# Lipoprotein LppJ nanobody: interface mutants

The target is lipoprotein LppJ from *Mycobacterium asiaticum*; the sequence shown may be one domain of it. The binder is a nanobody. Structures and outcomes here are all computed, not measured: each reported effect rests on an interface score from a structure prediction model. Whether any of these designs really binds is unknown.

Target (LppJ): MGAIFVSVDRLHATPADALSRADNVSDEQSRAQAVGAAGRVVDVAGLRPTTAGYLLMSCGGHEDPPYQGAIHLTFALPTEQRADTYFQTVAAALRSDGWIEGLPPGGHAYGSTLSKDGVTVILYRHDDNPGLGVLRLYGECRNTNDHRNDATGWVDVTSQVGLGR

Starting nanobody: QVQLQESGGGLVQAGGSLRLSCAASGTSVRLYSTGWYRQAPGKEREFVATIDFLGATYYADSVKGRFTISRDNAKNTVYLQMNSLKPEDTAVYYCAVKDWRSVFRYYWGQGTQVTVSS

Predicted structure:
């Protein structure tokens, strides 16, 4: 029987201390989470990306901290498959990779919302270009670095999420 | 709150040019896809052109090569340069912005009339 002396150590740290220390991430960590997750989705679902942009995005809709990494990605839809069936196939592939499907997004055809490891993805058919799908991806809202005075904007990351990356 | 104000419409002879402007407030055009749409009497609203947040542009086949969409982030304004205008281009032109934060419908301007005479 292993000695259980954990009670002595509980006076030195609490879960809140660990969570507080783990809640802040750097700009590069925010980007790595978002770009890495987008690349995995592309690989798992076999998407054919056409464009991908990255933004360090305010979580609250202001330009105030905290921030999350965000991806906006367009991908080509197959011409020999119905769009509704294709989107169902994409969602199924993500579910098989451990993504949890939530409520579908309102106002978009064939939309799905899925989450894994603090990352949320939203998939739907492009409103203006019926041959394209859209993937929106949102990372964890954990970046407290202040960018209120920075000229941040979308960065092209298409080459970083494509096949063979 | 988001407000979009179109300007630059008017009456022009076929073959002429106009430049439409869409000035935005309550949002930043650098963060969104912004587009132009048009509606002629008795017809459904149709897509004309969009510029996304990366600066990529897309055009309806009927205007490709004649119209150019552009964005000035410092002025928070999106433009539609319309060259070689045809009577078929006669319509009310609307500016629209898509919200990046959510799966969301468009924010629309009130429209500006373009009339192309023969």
């Amino acid at each position: 029987m292993g000695a259980i002396f954990v009670s002595v150590d509980r006076l030195h740290a609490t879960p809140a201390d660990a969570l507080s220390r783990a809640d802040n991430v750097s700009d590069e960590q925010s980007r790595a989470q978002a770009v890495g997750a987008a690349g995995r989705v592309v690989d798992v679902a076999g998407l054919r990306p056409t464009t991908a942009g990255y933004l360090l995005m305010s979580c609250g809709g202001h330009e105030d901290p905290p921030y999350q990494g965000a991806i906006h990605l367009t991908f080509a839809l197959p011409t020999e498959q119905r769009a509704d069936t294709y989107f169902q196939t994409v969602a199924a592939a993500l579910r098989s990779d451990g993504w949890i499907e939530g409520l579908p997004p309102g106002g978009h055809a064939y939309g799905s919302t899925l989450s894994k490891d603090g990352v949320t993805v939203i998939l739907y058919r492009h409103d203006d270009n019926p041959g394209l799908g859209v993937l929106r991806l949102y990372g964890e809202c954990r970046n407290t670095n202040d960018h209120r005075n920075d000229a941040t904007g979308w960065v092209d990351v298409t080459s970083q999420v494509g096949l063979g990356r | 709150q988001v407000q979009l104000q179109e300007s630059g419409g008017g009456l022009v002879q076929a073959g002429g040019s106009l430049r439409l402007s869409c000035a935005a407030s309550g949002t930043s055009v650098r963060l969104y896809s912004t587009g132009w749409y048009r509606q002629a009497p008795g017809k459904e609203r149709e897509f004309v052109a969009t510029i996304d947040f990366l600066g990529a542009t897309y055009y309806a086949d009927s205007v490709k090569g004649r119209f150019t969409i552009s964005r000035d982030n410092a002025k928070n304004t999106v433009y539609l340069q319309m060259n070689s205008l045809k009577p078929e281009d006669t319509a009310v032109y609307y500016c629209a912005v898509k919200d990046w934060r959510s799966v969301f419908r468009y924010y629309w301007g009130q429209g500006t009339q373009v009339t192309v005479s023969s």

## The site

Residues are numbered sequentially along each chain, so nanobody positions do not follow an antibody numbering scheme.

The target's site combines strands and loops. The strands offer nonpolar side chains such as Leu55, Met57 and Ala70, along with His72, Arg136 and Tyr138. The loops add an acidic patch, Asp127 and Asp128, and a stretch from Ala151 to Asp156 that includes Trp154.

In the starting model, the binder's Lys98 (CDR3) forms a salt bridge with Asp127. Phe53 and Leu54 (CDR2) lie against Trp154, Trp100 (CDR3) covers Met57, and framework residues Tyr37 and Phe47 meet Asp128. This design is the first current lead. Each mutant below is built on the current lead and compared with it.

## K98Q/S102R/F104D

All three swaps are in CDR3. Lys98 holds the salt bridge with the target's Asp127, while Ser102 and Phe104 only graze Arg136 and His108. The combination is computed to be highly unfavorable, and the lead stays. The model does not settle on a trustworthy placement, so new contacts cannot be read. Neutral Gln98 cannot form a salt bridge, which may contribute, but the three swaps are not separated.

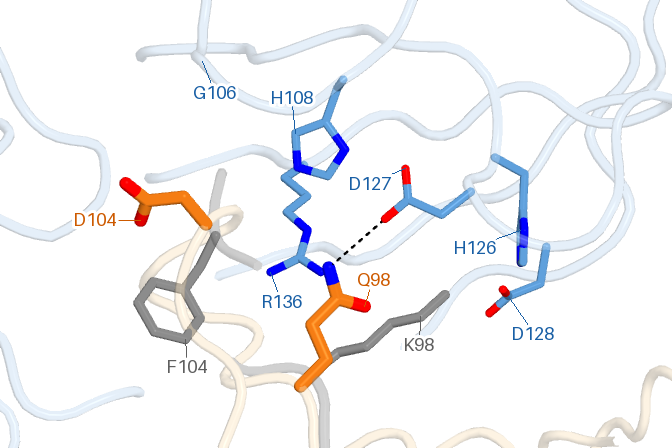
K98Q and F104D near the target's His108, Asp127 and Asp128, with the old side chains in gray, the new ones in orange and the target's residues in blue. In every panel, a dashed line is a polar contact in that particular model; a bond that most other predictions lack is treated as absent in the text.

## F53Y/K98Q/S102D

Phe53 in CDR2 rests against the target's His72 and Trp154. Lys98 and Ser102 have the roles described above. This mutant is far inferior by the score and is dropped. Again the predicted placement is too uncertain to interpret. Losing the positive charge at 98 is a plausible factor, though F53Y and S102D could matter too.

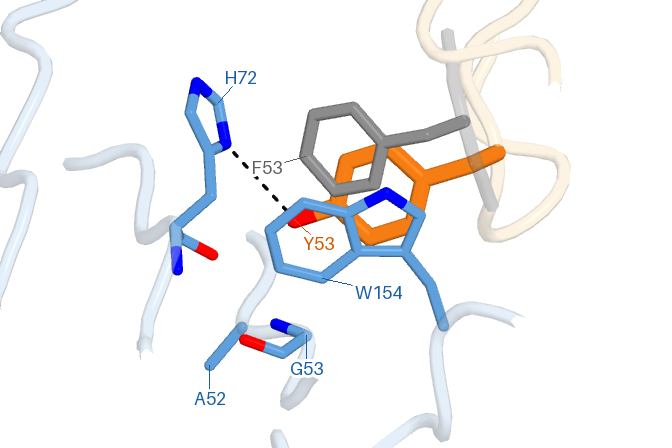
F53Y beside the target's Ala52, Gly53, His72 and Trp154.

## L54P/R101I/V103A

Leu54 (CDR2) contacts the target's Ala52, Gly53, Trp154 and Asp156. In CDR3, Arg101 lies along Gly60 and Gly61, and Val103 meets His108 and Tyr124. Together the swaps are predicted to be damaging, so the lead is unchanged. No reliable pose emerges. Pro54 and Ala103 are smaller than the residues they replace and may bury less surface, but the blame cannot be divided.

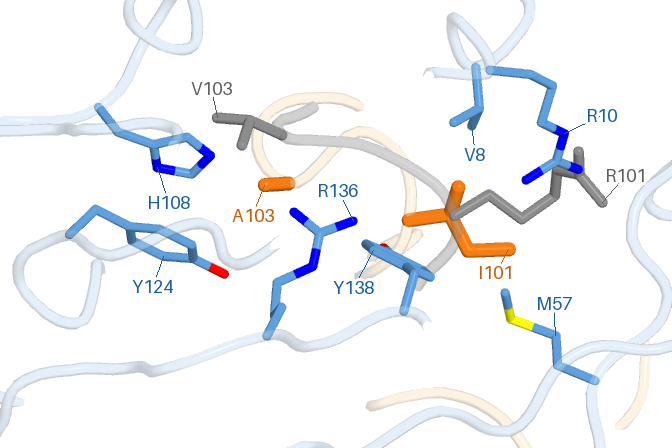
R101I and V103A near the target's Met57, His108, Tyr124 and Arg136.

## R101L

This mutant changes Arg101 alone, exchanging a long charged side chain beside the target's Gly60 and Gly61 for a shorter nonpolar one. The swap is predicted to be tolerated, with a score about level with the lead, and is not carried forward. Leu101 now sits against Met57, while Val103 loses its contact with Tyr124. The gain and the loss may roughly cancel.

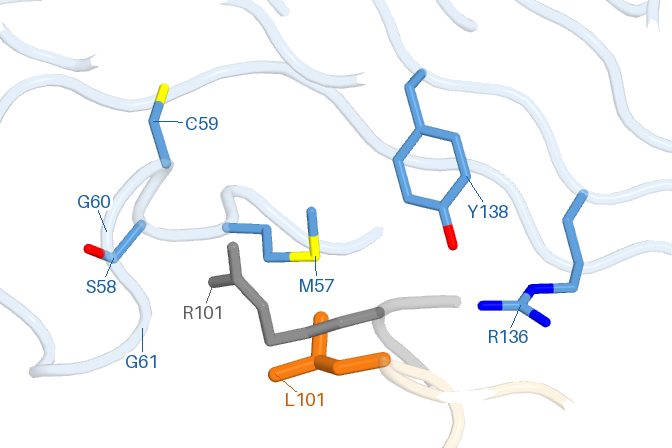
R101L near the target's Met57, Gly60 and Gly61.

## S102N

Ser102 has only marginal contact with the target's Arg136. Changing it to Asn leaves the modelled interaction essentially as strong as before, and the lead stays. Asn102 makes the same slight approach to Arg136, and neighboring Arg101 also reaches Met57. A near-neutral result fits a side chain that contributes little either way.

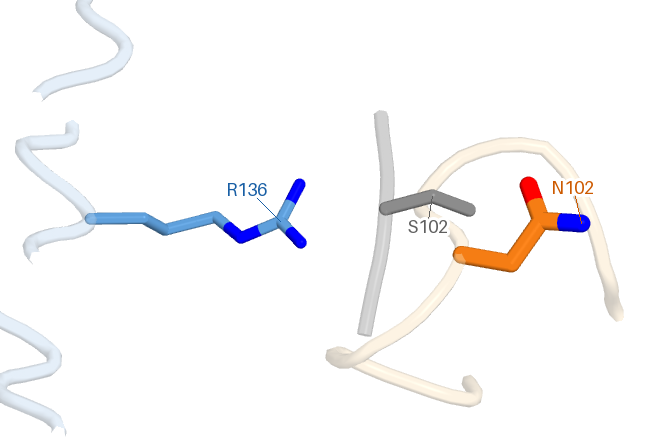
S102N beside the target's Arg136.

## L31K/L54A

Leu31 (CDR1) makes a hydrogen bond through its backbone to the target's Trp154, and Leu54 covers Ala52, Gly53, Trp154 and Asp156. With both replaced, the modelled interaction gets much weaker, and the lead is kept. The new pose is not dependable. Ala54 offers far less nonpolar surface than Leu, a likely contributor, but L31K is not ruled out.

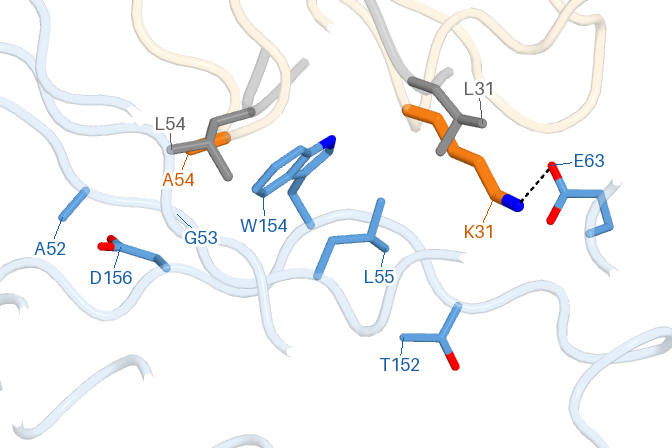
L31K and L54A near the target's Leu55, Glu63, Trp154 and Asp156.

## F53P/W100F

Phe53 contacts the target's His72 and Trp154. Trp100 covers Met57 and makes a backbone hydrogen bond to Arg136. The double mutant outperforms the lead in silico and becomes the current lead.

Pro53 keeps both of its predecessor's neighbors. Phe100 now meets His72, Arg136 and Trp154, and its backbone hydrogen bond moves to Tyr138. Tyr37 and Val103 each lose a packing contact. The smaller aromatic ring at 100 may fit this surface better, but neither swap is tested alone.

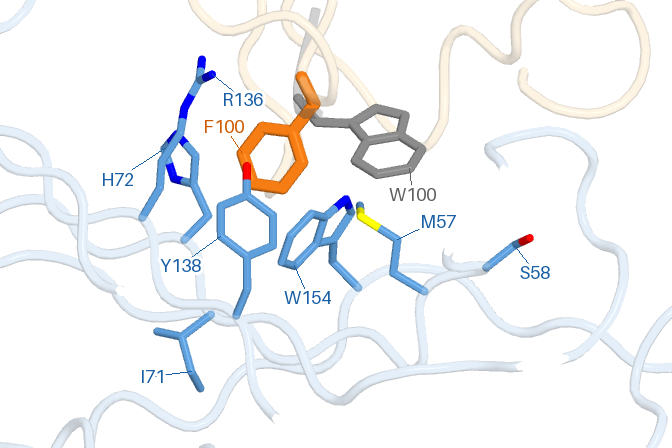
W100F near the target's Met57, His72, Arg136, Tyr138 and Trp154.

## L54D/F100L/F104W

In the new lead, Leu54 contacts the target's Thr51, Ala52, Gly53 and Trp154; Phe100 has the neighbors just described; Phe104 lies on His108. Changing all three is computed to be strongly unfavorable, and the lead stands. The model offers no placement worth reading. A charged Asp in place of nonpolar Leu54 is one likely problem, not an isolated one.

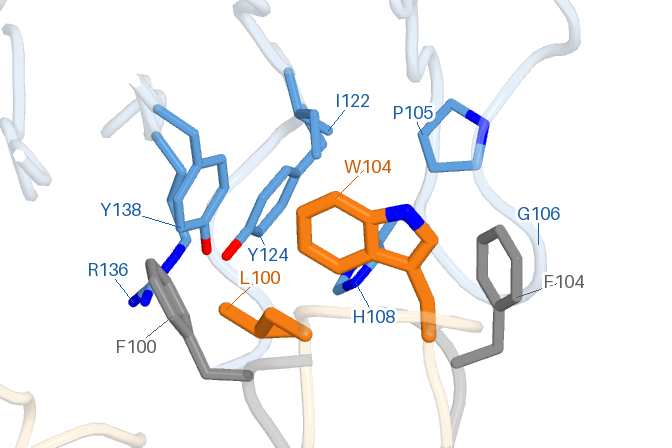
F100L and F104W near the target's His108, Tyr124, Arg136 and Tyr138.

## S28T/R30N

Both positions are in CDR1. Ser28 is at the fringe of contact with the target's Glu63. Arg30 forms a salt bridge with Glu63, and its side chain hydrogen-bonds to the backbone of Thr152. The pair underperforms in silico and is not kept. Thr28 has no lasting contact, and Asn30 retains only a backbone hydrogen bond, to Trp154. Neutral Asn cannot replace Arg's salt bridge, which probably matters.

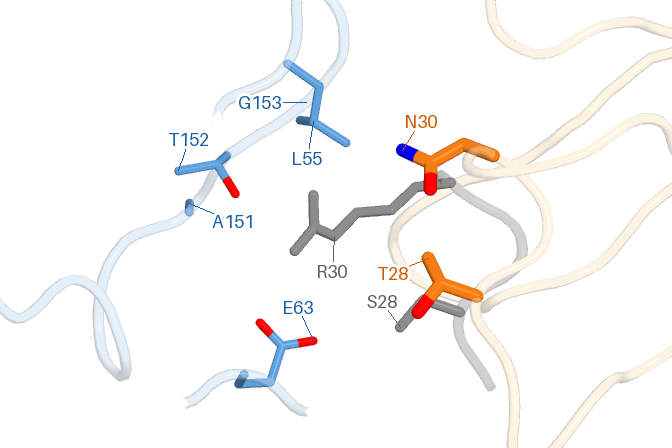
S28T and R30N near the target's Glu63 and Thr152.

## K98R/R101Q/V103N

Lys98 now bridges both Asp127 and Asp128 on the target. Arg101 lies on Gly61, and Val103 has only faint contacts with Pro105, His108 and Arg136. The triple mutant scores far below the lead, which remains in place. Its pose is unreliable. Arg98 keeps the positive charge, so charge loss at 98 cannot be the explanation, and the contacts do not reveal which swap is at fault.

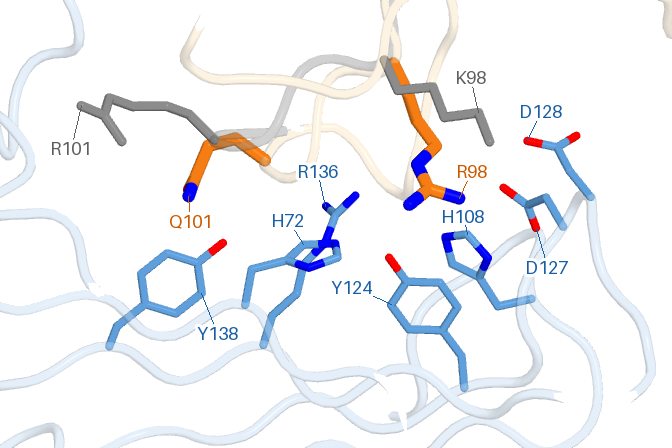
K98R and R101Q near the target's Asp127, Asp128 and Arg136, with the mutant laid onto the earlier design's pose.

## S28L

Ser28 is tested alone here, starting from its marginal approach to the target's Glu63. By the score, the Leu mutant is on a par with the lead and is not adopted. Leu28 finds no stable partner on the target. The position seems too peripheral for the extra nonpolar surface to count.

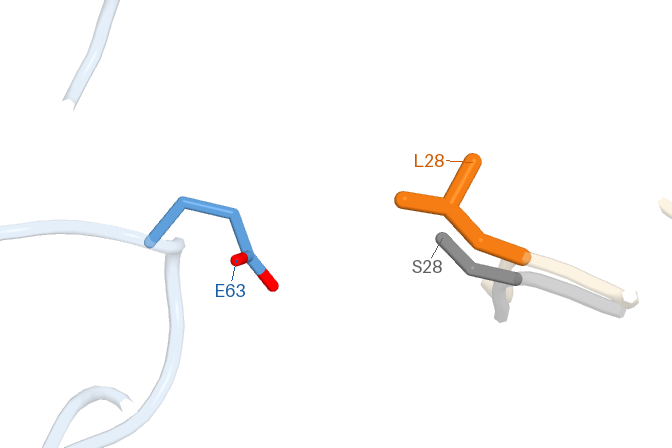
S28L near the target's Glu63.

## T50K

Thr50 (CDR2) hydrogen-bonds to the target's Asp128 and packs against it. Replacing it with Lys makes the modelled interaction weaker, and the lead is retained. Lys50 does gain a salt bridge with Asp128, but the pose shifts: Lys98 gives up its own bridge there for hydrogen bonds to His108 and Tyr124, and Phe100 loses its backbone bond to Tyr138. Two lysines may be competing for one acidic patch.

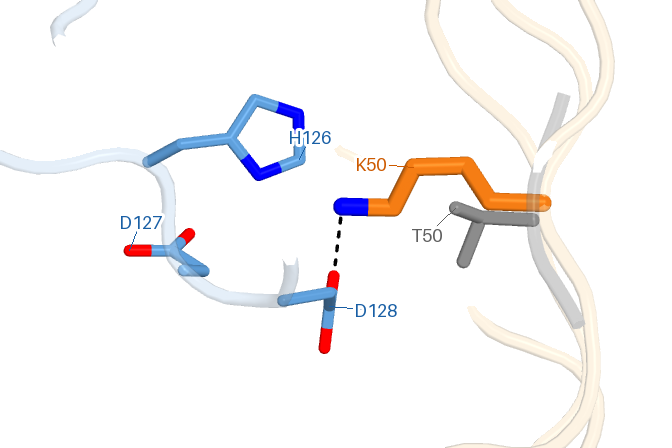
T50K near the target's His126, Asp127 and Asp128.

## D52E/L54F/Y106H

Asp52 (CDR2) comes only marginally near the target's His72. Leu54 contacts Thr51, Ala52, Gly53 and Trp154, and Tyr106 (CDR3) hydrogen-bonds to Asp127. The combination is inferior by the score, so nothing is carried forward. Glu52 remains marginal, Phe54 keeps its neighbors and adds His72, and Val103 gains His108. His106, however, has no durable contact. That lost hydrogen bond is the clearest candidate, though the swaps are not separated.

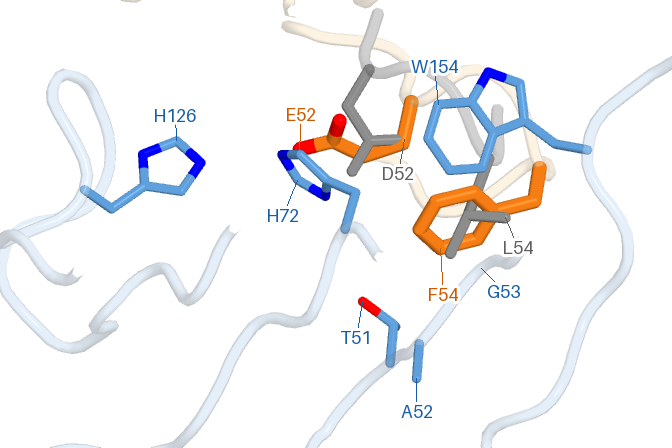
D52E and L54F near the target's Ala52, His72, His126 and Trp154.

## S28G

Here Ser28, still at the edge of Glu63, loses its side chain altogether. The swap is predicted to be tolerated, with no meaningful change in score, and the lead stays. Gly28 makes no persistent contact. Little was there to lose, which probably explains the flat result.

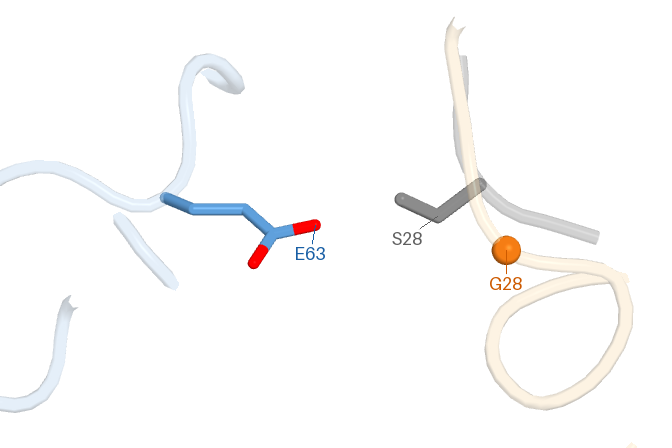
S28G near the target's Glu63.

## F100L/R101L/F104D

Phe100 contacts the target's His72, Arg136 and Trp154 and makes a backbone hydrogen bond to Tyr138. Arg101 lies on Gly61, and Phe104 on His108. The triple mutant is predicted to be advantageous and becomes the current lead.

The pose shifts. Leu101 now meets Leu55, Met57, Ala70, Tyr138 and Trp154 and takes over the backbone bond to Tyr138. Leu100 keeps His72 and Trp154, while Asp104 has no settled contact. Tyr37 regains packing on Asp128, but Leu31 and Leu54 lose some neighbors. Nonpolar Leu101 suits its largely nonpolar surroundings, a likely reason for the gain, though the trio was tested only together.

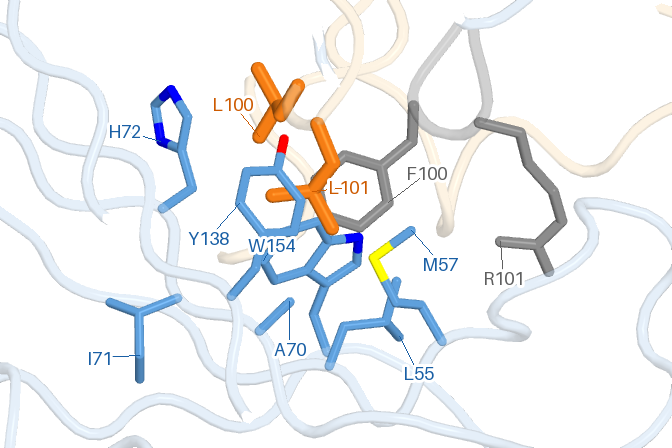
F100L and R101L near the target's Leu55, Met57, Ala70, Tyr138 and Trp154, with the old binder laid onto the new pose.

## K98P

Lys98, in its salt bridge with the target's Asp127, is the only residue changed. The swap is computed to be severely unfavorable, and the lead is unchanged. No pose can be trusted. Pro has no charge with which to answer the acidic patch, and its rigid backbone may also disturb the loop.

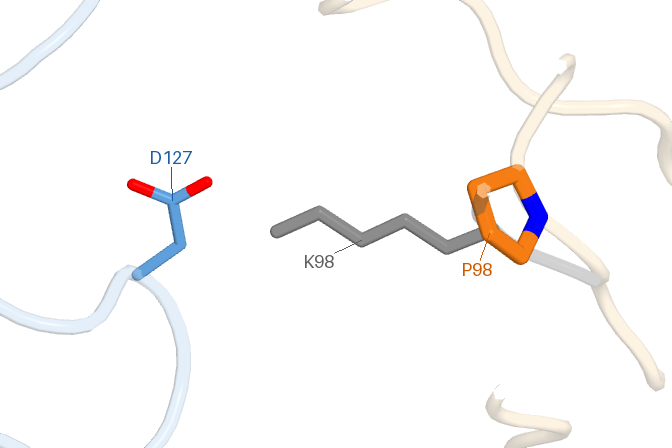
K98P near the target's Asp127, with the mutant laid onto the earlier design's pose.

## S102R

Ser102 is only lightly in touch with the target's Arg136 and Tyr138. Exchanging it for Arg makes the modelled interaction stronger, and the mutant becomes the current lead. Arg102 packs against Met57, and its side chain hydrogen-bonds to the backbone of Ser58. The longer side chain probably reaches partners that Ser cannot.

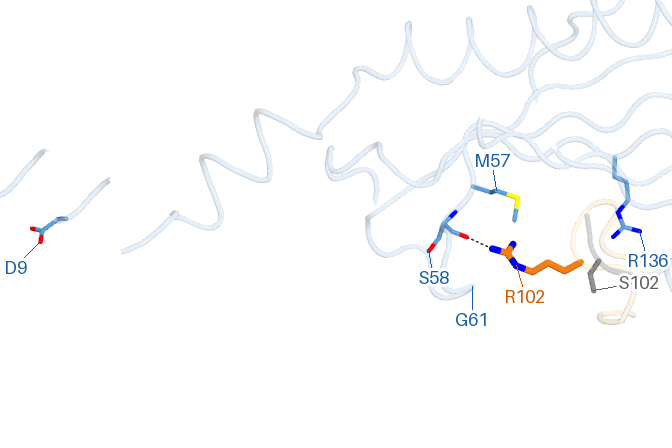
S102R near the target's Met57, Ser58, Gly61 and Arg136.

## The overall best

The S102R mutant is the best design by the score, far ahead of the start. It carries F53P/W100L/R101L/S102R/F104D relative to the starting nanobody.

Final nanobody: QVQLQESGGGLVQAGGSLRLSCAASGTSVRLYSTGWYRQAPGKEREFVATIDPLGATYYADSVKGRFTISRDNAKNTVYLQMNSLKPEDTAVYYCAVKDLLRVDRYYWGQGTQVTVSS

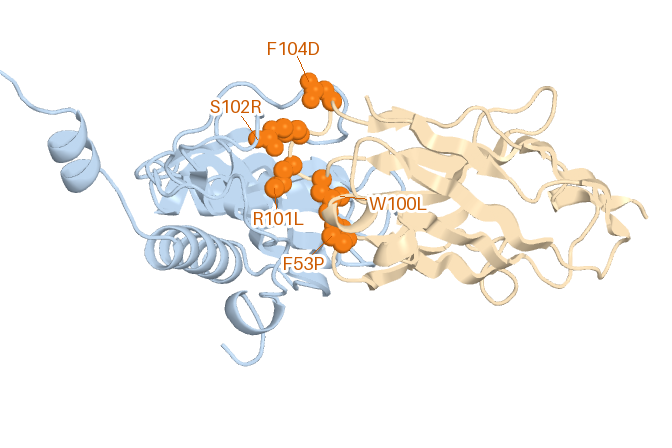
The whole final complex, with the target in pale blue, the binder in pale orange and the side chains that differ from the start as orange spheres.

## What this target wants from a binder

The predictions favor a positive charge at 98 facing Asp127 and Asp128. Pro there is strongly unfavorable on its own, and Gln appears only in failing combinations. Arg also fails, but alongside other swaps, so Lys is the safe choice rather than a proven requirement. A second Lys at 50 does not help.

Nonpolar side chains suit the center of the interface. Leu101 reaches Leu55, Met57 and Ala70, and Leu100 meets His72 and Trp154. Context matters: R101L alone is neutral in the starting design, and F100L appears in both a losing and a winning combination. Leu54 is best kept, since Pro, Ala, Asp and Phe all occur in losing mutants, though never alone. Pro53 is compatible with a strong predicted interface, but its own effect is unknown.

At 102, a long side chain able to hydrogen-bond pays off in the later lead, whereas Asn is neutral in the starting design. Arg102 also appears in a failing combination with K98Q, so it does not rescue every background. Asp104 is part of the best design without a contact that explains its value.

Position 28 is a poor place to look for gains: Leu and Gly each change little. Losing Arg30 coincides with a worse score, but its contacts are absent from the final interface, so its importance there is uncertain. The main things to avoid are giving up Lys98 and trading Leu54 for something smaller or charged.